# Side-chain swaps in a nanobody against ribonuclease P protein

The target was the protein component of Lactococcus ribonuclease P.

Target sequence: MALKKALRIKKKRDFDNIFSARKSTANKKFIVYEIPSQTTHFRAAVSVSKKIGNAVVRNRIKRLVRHALVPLSSELSQTDFVIICRQGVETLSFEEVQKNLAHVLKVSKIYKKV

Starting nanobody, numbered sequentially along its chain: QWQLVESGGGLVQAGGSLRLSCTASGFTVSSVGMGWYRQTAGNEREWVAFIVLDYYTFYADSVEGRFTISRDNAKNTVYLQMNSLKPEDTAVYYCAADRYRDGGRGEYTYWGQGTPVTVSS

Modelled complex:
Amino acid sequence: MALKKALRIKKKRDFDNIFSARKSTANKKFIVYEIPSQTTHFRAAVSVSKKIGNAVVRNRIKRLVRHALVPLSSELSQTDFVIICRQGVETLSFEEVQKNLAHVLKVSKIYKKV
Amino acid sequence: QWQLVESGGGLVQAGGSLRLSCTASGFTVSSVGMGWYRQTAGNEREWVAFIVLDYYTFYADSVEGRFTISRDNAKNTVYLQMNSLKPEDTAVYYCAADRYRDGGRGEYTYWGQGTPVTVSS
């Protein structure tokens, strides 16, 4: 199941707002920048640098991260956030992506399930 | 103790260039998110550019294509190369460092004192 389009951040002004708020959390695989959302739900973007891999690799990582968000959706706060992938993410299985993503979102308090 | 010192501001003609520098002490610039902000009188600080992990760079629409953020790890310094300057770029420019939250406690946001840039027509 894919992450719904309405939950994706695409507008440049939304990225500007998120980074201007300067609220970040990291673990070894992900950095998350966040701002409270003006919507009634979360919205997310995934950033993968060209230095991590070619377009095929980067698109696979984006799909894995978006797919990993779907099971968490009902437990995420009303937050706009950008997920920045750190080097090494390209070597992870889906289960490892899911675990690391849930962890960084929990540390940030975006994901509140125990 | 984390400190940031900006330099390189000044007066420049429209169409000109300046390079701002931000030298850090108390931490390594490669270990955190680094950004540039600017402020005009009577307004809130406006985000300009951001760099994470040497290769994730983000720019405000108003400066994209004209400004480049970079860093020199050996000098523990972040730069803002500003080209094709316009009078609208006149502002005090601030360097910022963001300690990532990791479950610990402490300060997460650090600012320099600012360096003024004036672009004359």

All structures and binding changes were computed predictions, not laboratory measurements.

## 1. Y100L+G106N

In the binder's CDR3 loop, Y100 lay against target S24, A26 and I31, while G106 had no steady partner. The Y100L+G106N variant was predicted to bind more strongly than the starting design and became the reference, the basis for further swaps.

L100 kept only I31, and N106 formed a backbone hydrogen bond with target S24. The smaller leucine may have let the loop settle along the target's strand, though neither swap was tested alone.

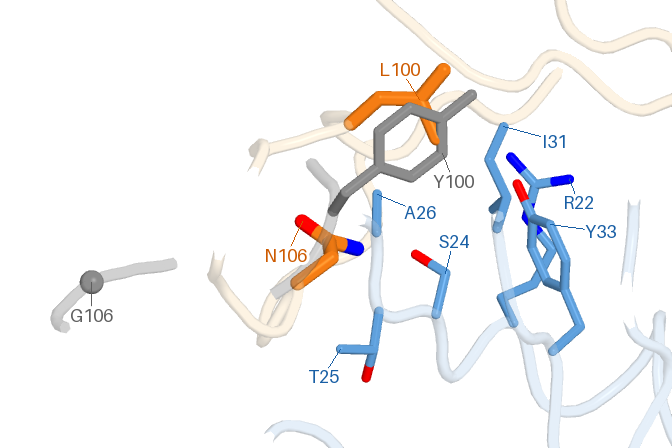
Y100L+G106N near target S24, A26 and I31, with old side chains gray, new ones orange and target residues blue. Only one of the repeated predictions is pictured each time, with dashes for its possible hydrogen bonds; the text goes by what most predictions agree on, which may be fewer bonds.

## 2. L53F+L100Y

L53, in CDR2, touched target I31 and R86, and L100 also met I31. After L53F+L100Y, the binder was expected to bind far more loosely.

F53 kept both partners, while Y100 added target S24 and a hydrogen bond to Y33. Two rings may have crowded I31 despite these extra contacts.

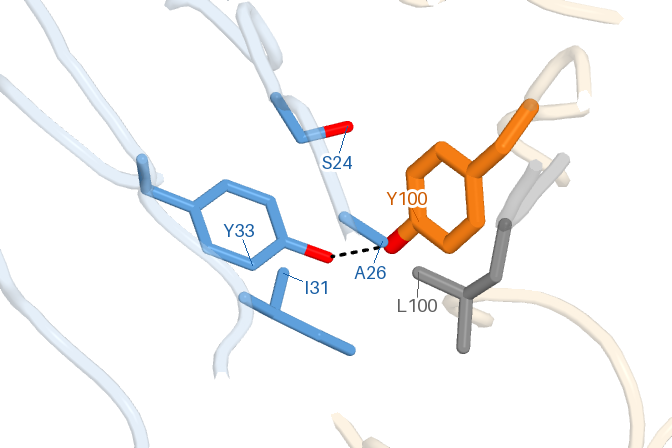
L100Y beside target S24, I31 and Y33.

## 3. L53A+D102N

L53A+D102N shortened the leucine on target I31 and R86 and neutralized CDR3's D102, which formed a salt bridge with R86. The variant was modelled as binding less strongly than the reference.

Both new residues only grazed the target. Lost hydrophobic contact, lost charge pairing or both could have been responsible.

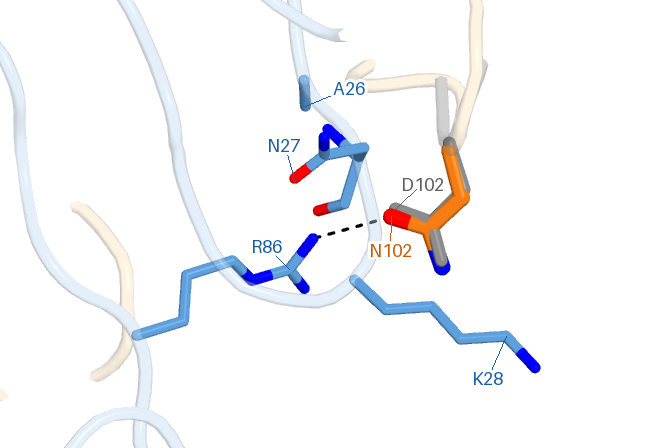
D102N near target N27, K28 and R86.

## 4. G33L+G103A

The backbones of G33 in CDR1 and G103 in CDR3 hydrogen-bonded to target R22 and A26, respectively. With G33L+G103A, predicted affinity fell.

Both bonds gave way to glancing contacts. Glycine, lacking a side chain, probably allowed a closer backbone approach.

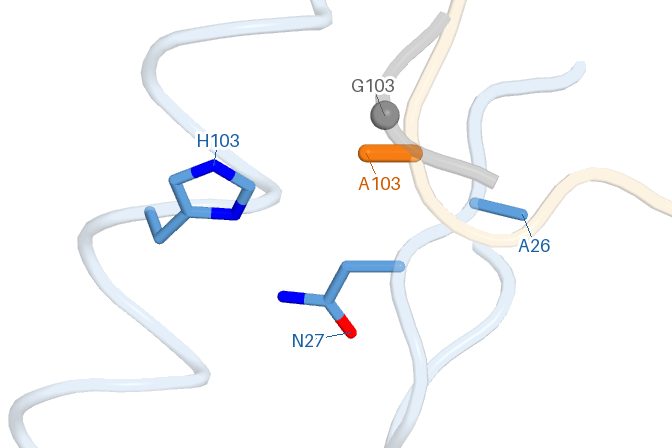
G103A near target A26, N27 and H103.

## 5. Y55G+Y56G

In CDR2, Y55 contacted target S49, K51, I52 and Q87, while Y56 rested on V48 and I84 and hydrogen-bonded to the backbones of S47, S49 and C85. The Y55G+Y56G variant was predicted to be a much weaker binder.

G55 merely brushed K51, and G56 held no steady contact. A tyrosine offers both a broad ring and a hydrogen-bonding hydroxyl, so removing this pair likely removed an anchor.

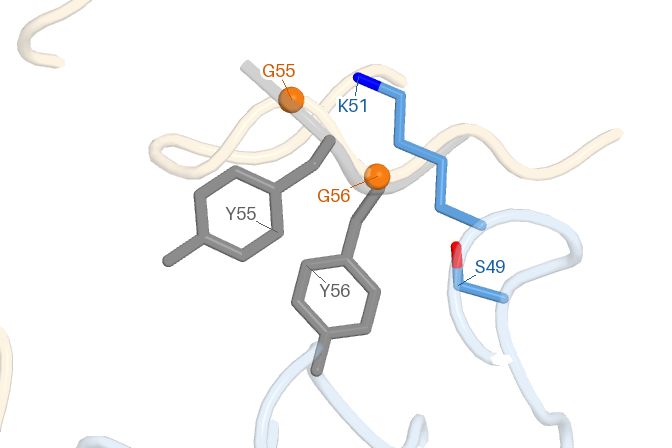
Y55G+Y56G near target S49 and K51, with the old binder overlaid on the new pose.

## 6. G33M+V52F+Y55G

Binder G33 bonded to target R22, CDR2's V52 skimmed I31, Y33 and I84, and Y55 covered the S49 region. After G33M+V52F+Y55G, computed binding was far looser.

M33 reached target Y33 and F52 met I31 and I84, but the R22 bond and nearly all of Y55's contacts vanished. The added hydrophobic contact apparently could not compensate.

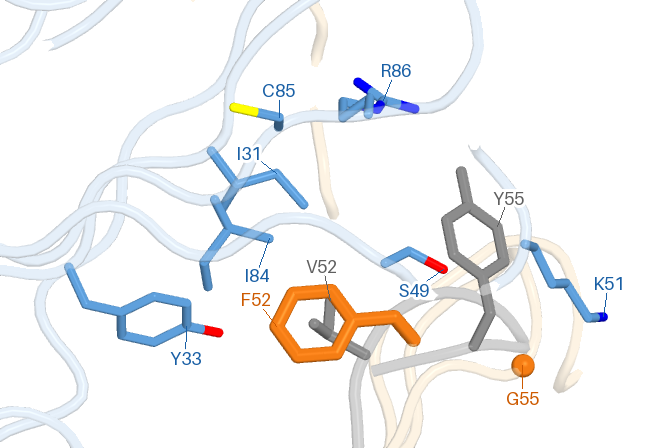
V52F+Y55G near target I31, S49, K51 and I84.

## 7. V52F+G104Q+T109L

V52F+G104Q+T109L enlarged the lightly engaged V52 and two CDR3 residues: G104, backbone-bonded to target A26, and T109, which grazed R22. The variant was predicted to bind far less strongly than the reference.

F52 met target Y33 and I84, Q104 lost the A26 bond, and L109 settled against R22. Binder L53 and Y55 lost contacts, suggesting that the new ring disturbed CDR2.

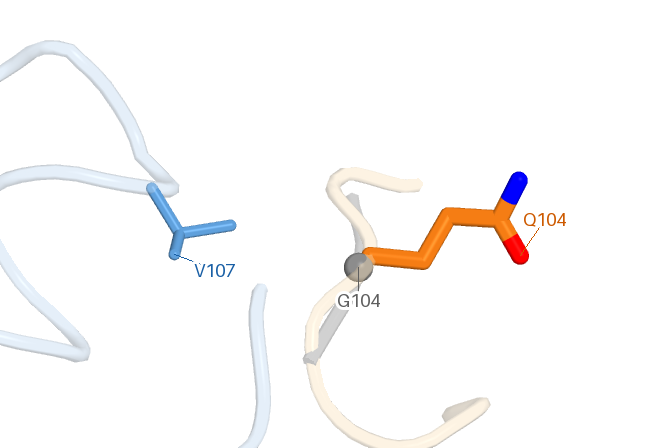
G104Q beside target V107.

## 8. D54E+G104Q+T109L

D54, in CDR2, had no steady partner; G104 bonded to target A26 and T109 grazed R22. With D54E+G104Q+T109L, predicted affinity rose, and this variant became the reference.

E54 remained unengaged, Q104 lost the A26 bond, and L109 lay against R22, perhaps favorably. Sharing two swaps with variant 7, this result suggested that V52F had hurt, D54E had helped, or both. E54's contacts offered no explanation.

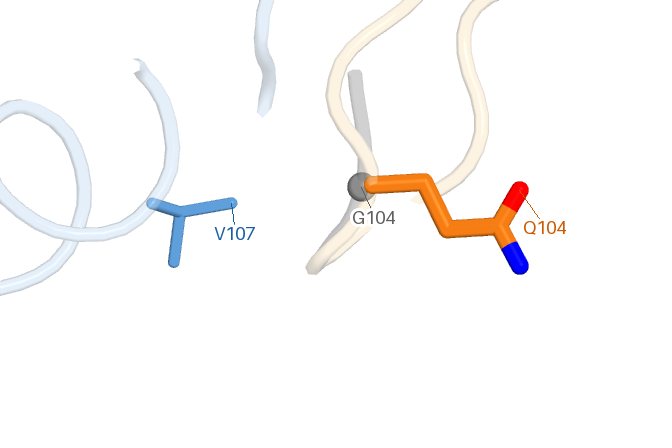
G104Q beside target V107.

## 9. Y56L+N106S

Binder Y56 hydrogen-bonded to the target backbone at S47, S49 and C85, and N106 at S24. The Y56L+N106S variant, built from the new reference, was much the weaker binder in the prediction.

S106 preserved its backbone bond, whereas L56 retained only contact with target I84. Leucine's shorter reach and missing hydroxyl were the likelier cause.

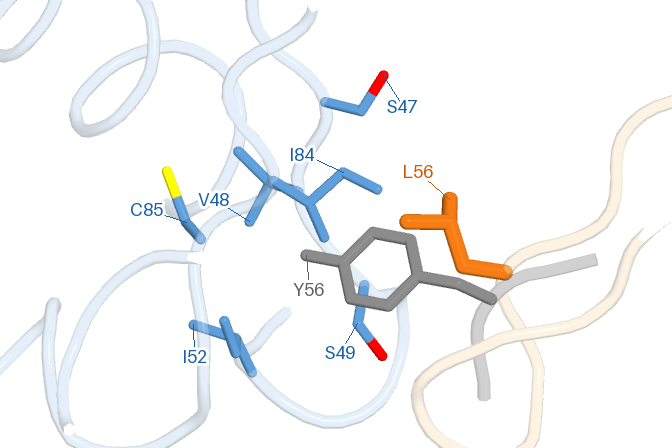
Y56L among target S47, S49, I84 and C85.

## 10. L100Y+L109T

Binder L100 rested on target I31, and L109 on R22. After L100Y+L109T restored the starting residues, binding was expected to be far looser.

Y100 touched target A26 and I31, while T109 scarcely reached R22. Together with variants 1 and 2, this suggested that leucine fitted position 100 better, although that swap was never isolated.

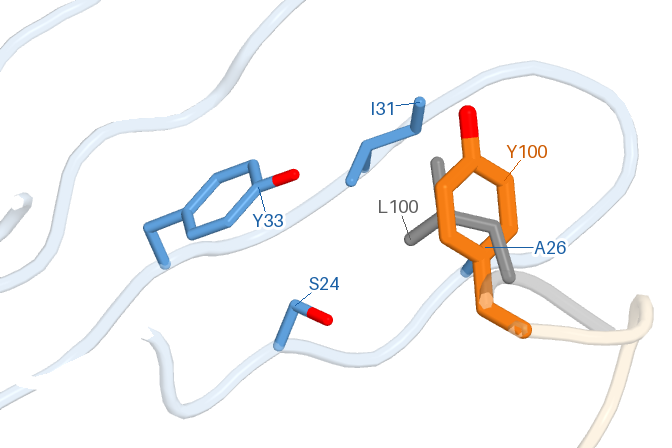
L100Y near target A26, I31 and Y33.

## 11. F50P+R105K

F50P+R105K replaced CDR2's F50, seated on target F19 and Y33, and CDR3's R105, which paired with E34 and bonded to S108. The variant was computed to bind far less strongly than the reference.

K105 kept both interactions, but P50 had no steady partner. Losing the aromatic contact probably mattered more, and proline may also have distorted the binder's strand.

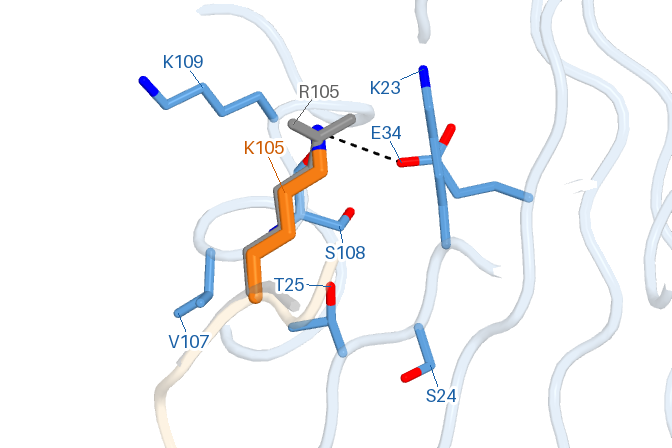
R105K near target K23, E34 and S108.

## 12. F58S+Q104L

F58, in CDR2, lay against target F19 and I84, while Q104 skimmed the S24–A26 strand and V107. With F58S+Q104L, predicted affinity fell sharply.

L104 stayed peripheral, and S58 only brushed target K12 and D16. Framework Y37 and W47 also lost contacts with F19, suggesting that the ring had supported a larger aromatic cluster.

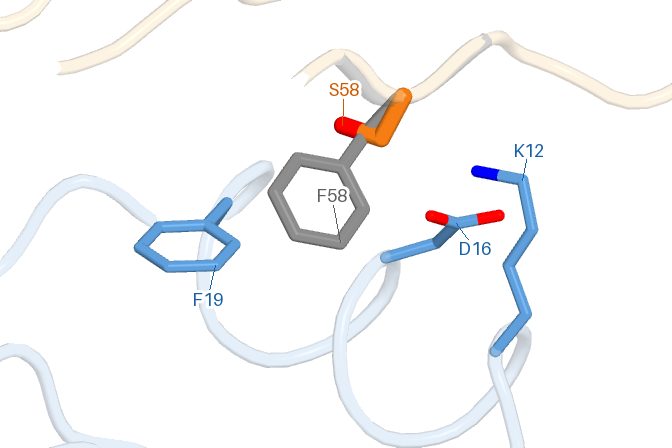
F58S near target K12, D16 and F19, with the old binder overlaid on the new pose.

## 13. F58Y+G103R+R105L

Binder F58 touched target F19 and I84, G103 bonded to A26, and R105 paired with E34. The F58Y+G103R+R105L variant was predicted to be a far weaker binder.

It could not be placed reliably on the target, so no contacts were available to explain the result.

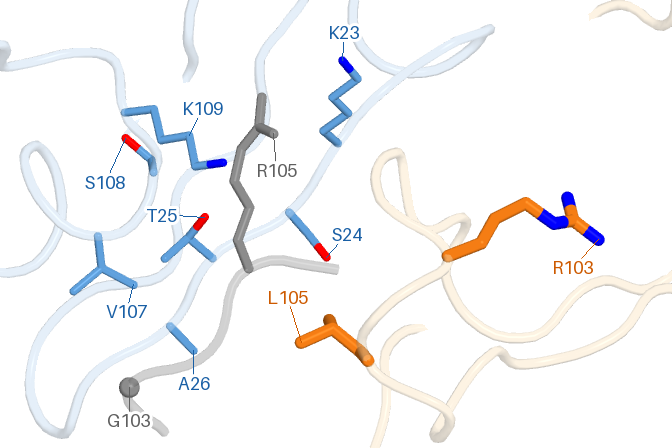
G103R+R105L near target K23, A26 and S108, with the variant overlaid on the reference's pose.

## 14. F50I+Y55R

Binder F50 touched target F19 and Y33, and Y55 engaged S49, K51 and Q87. After F50I+Y55R, modelled binding was looser.

I50 kept both partners and added target R22, whereas R55 retained only K51. Lost hydrogen bonds and a positive charge beside lysine plausibly explained the decline.

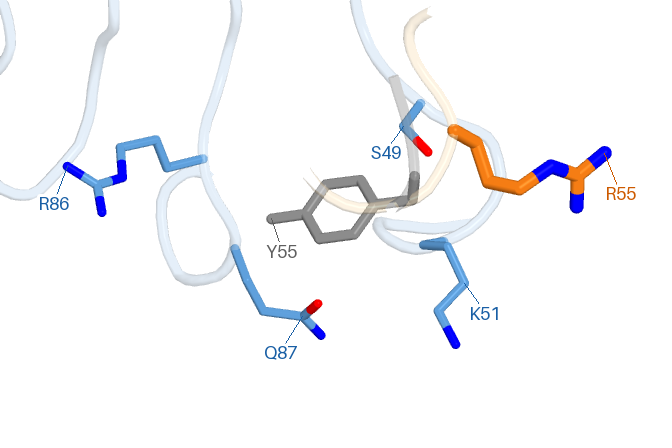
Y55R near target S49, K51 and Q87.

## 15. F58V+Q104V

F58V+Q104V replaced the ring on target F19 and I84 and the glutamine skimming the S24–A26 strand. The variant was expected to bind far less strongly than the reference.

The binder shifted, V58 met target D16 instead, and V104 remained marginal. As with serine, a small residue at 58 seemed unable to bridge F19 and I84.

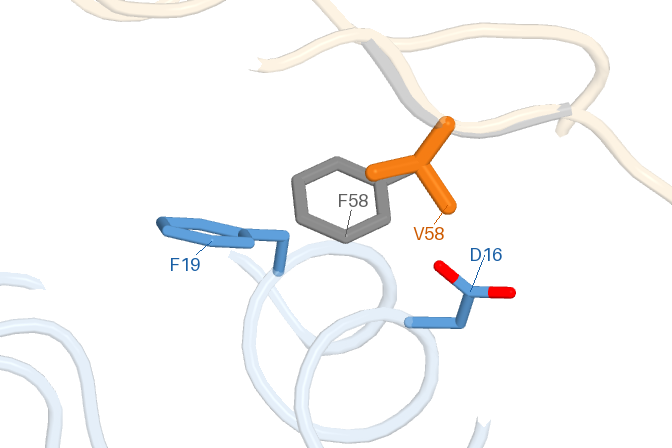
F58V near target D16 and F19, with the old binder overlaid on the new pose.

## 16. N106L+Y108E

In CDR3, N106 shared a backbone bond with target S24, and Y108 had no steady partner. With N106L+Y108E, computed affinity fell.

L106 kept the bond and E108 stayed unengaged, leaving the decline unexplained by contacts.

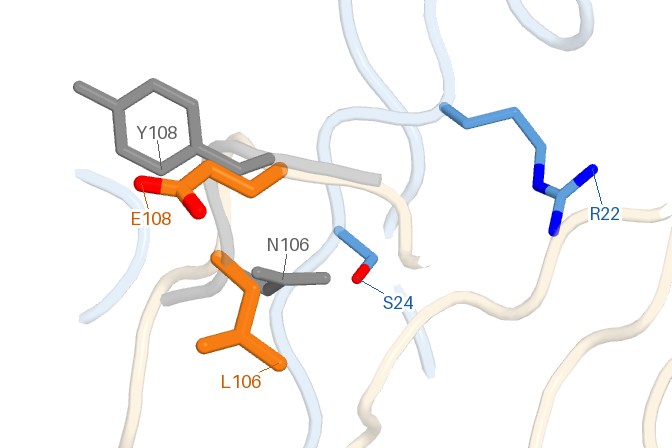
N106L+Y108E with target R22 and S24.

## 17. D98N+D102G

In CDR3, D98 formed a salt bridge with target R22, and D102 with K28 and R86. The D98N+D102G variant was predicted to be a much weaker binder.

N98 hydrogen-bonded to target S24 instead, and G102 just grazed A26. The bridges were gone, suggesting that this basic surface favored acidic partners.

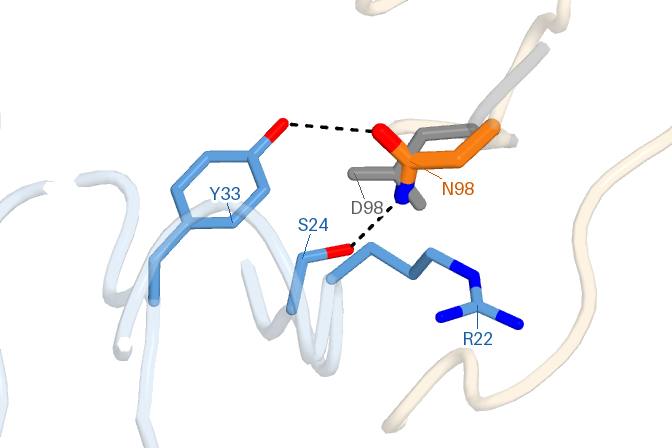
D98N near target R22, S24 and Y33.

## What the target wanted from a binder

The best design was variant 8, carrying D54E+Y100L+G104Q+G106N+T109L. It was predicted to bind far better than the start, with moderate confidence in its interface.

Final sequence: QWQLVESGGGLVQAGGSLRLSCTASGFTVSSVGMGWYRQTAGNEREWVAFIVLEYYTFYADSVEGRFTISRDNAKNTVYLQMNSLKPEDTAVYYCAADRLRDGQRNEYLYWGQGTPVTVSS

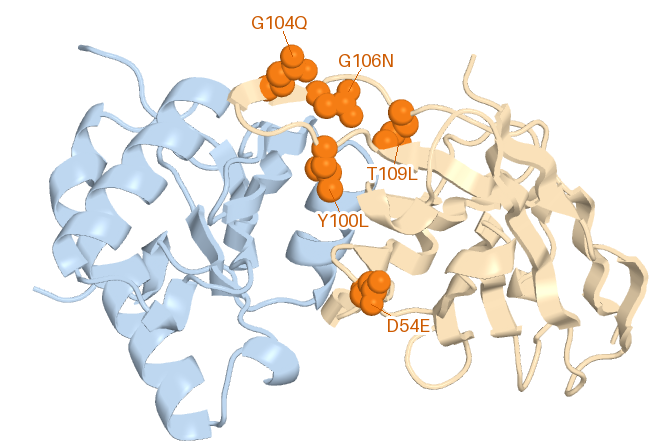
The final complex, with the target pale blue, the binder pale orange and side chains differing from the start as orange spheres.

Because swaps always came in groups, preferences at single positions remained inferences. In CDR2, the predictions favored tyrosines at 55 and 56, hydrogen-bonding around target S49, and large hydrophobic residues at 50 and 58, best phenylalanine among those tried, against target F19. Leucines at binder 53 and 100 suited target I31.

In CDR3, they favored aspartates at 98 and 102 facing target R22, K28 and R86, a positive residue at 105 near target E34, and leucine at 109 against R22. Binder G103 and N106 supplied backbone bonds to the target's S24–A26 strand.

The predictions argued against adding rings at binder 52, 53 or 100, enlarging G33 or G103, removing the CDR2 aromatics, or neutralizing the aspartates at 98 and 102.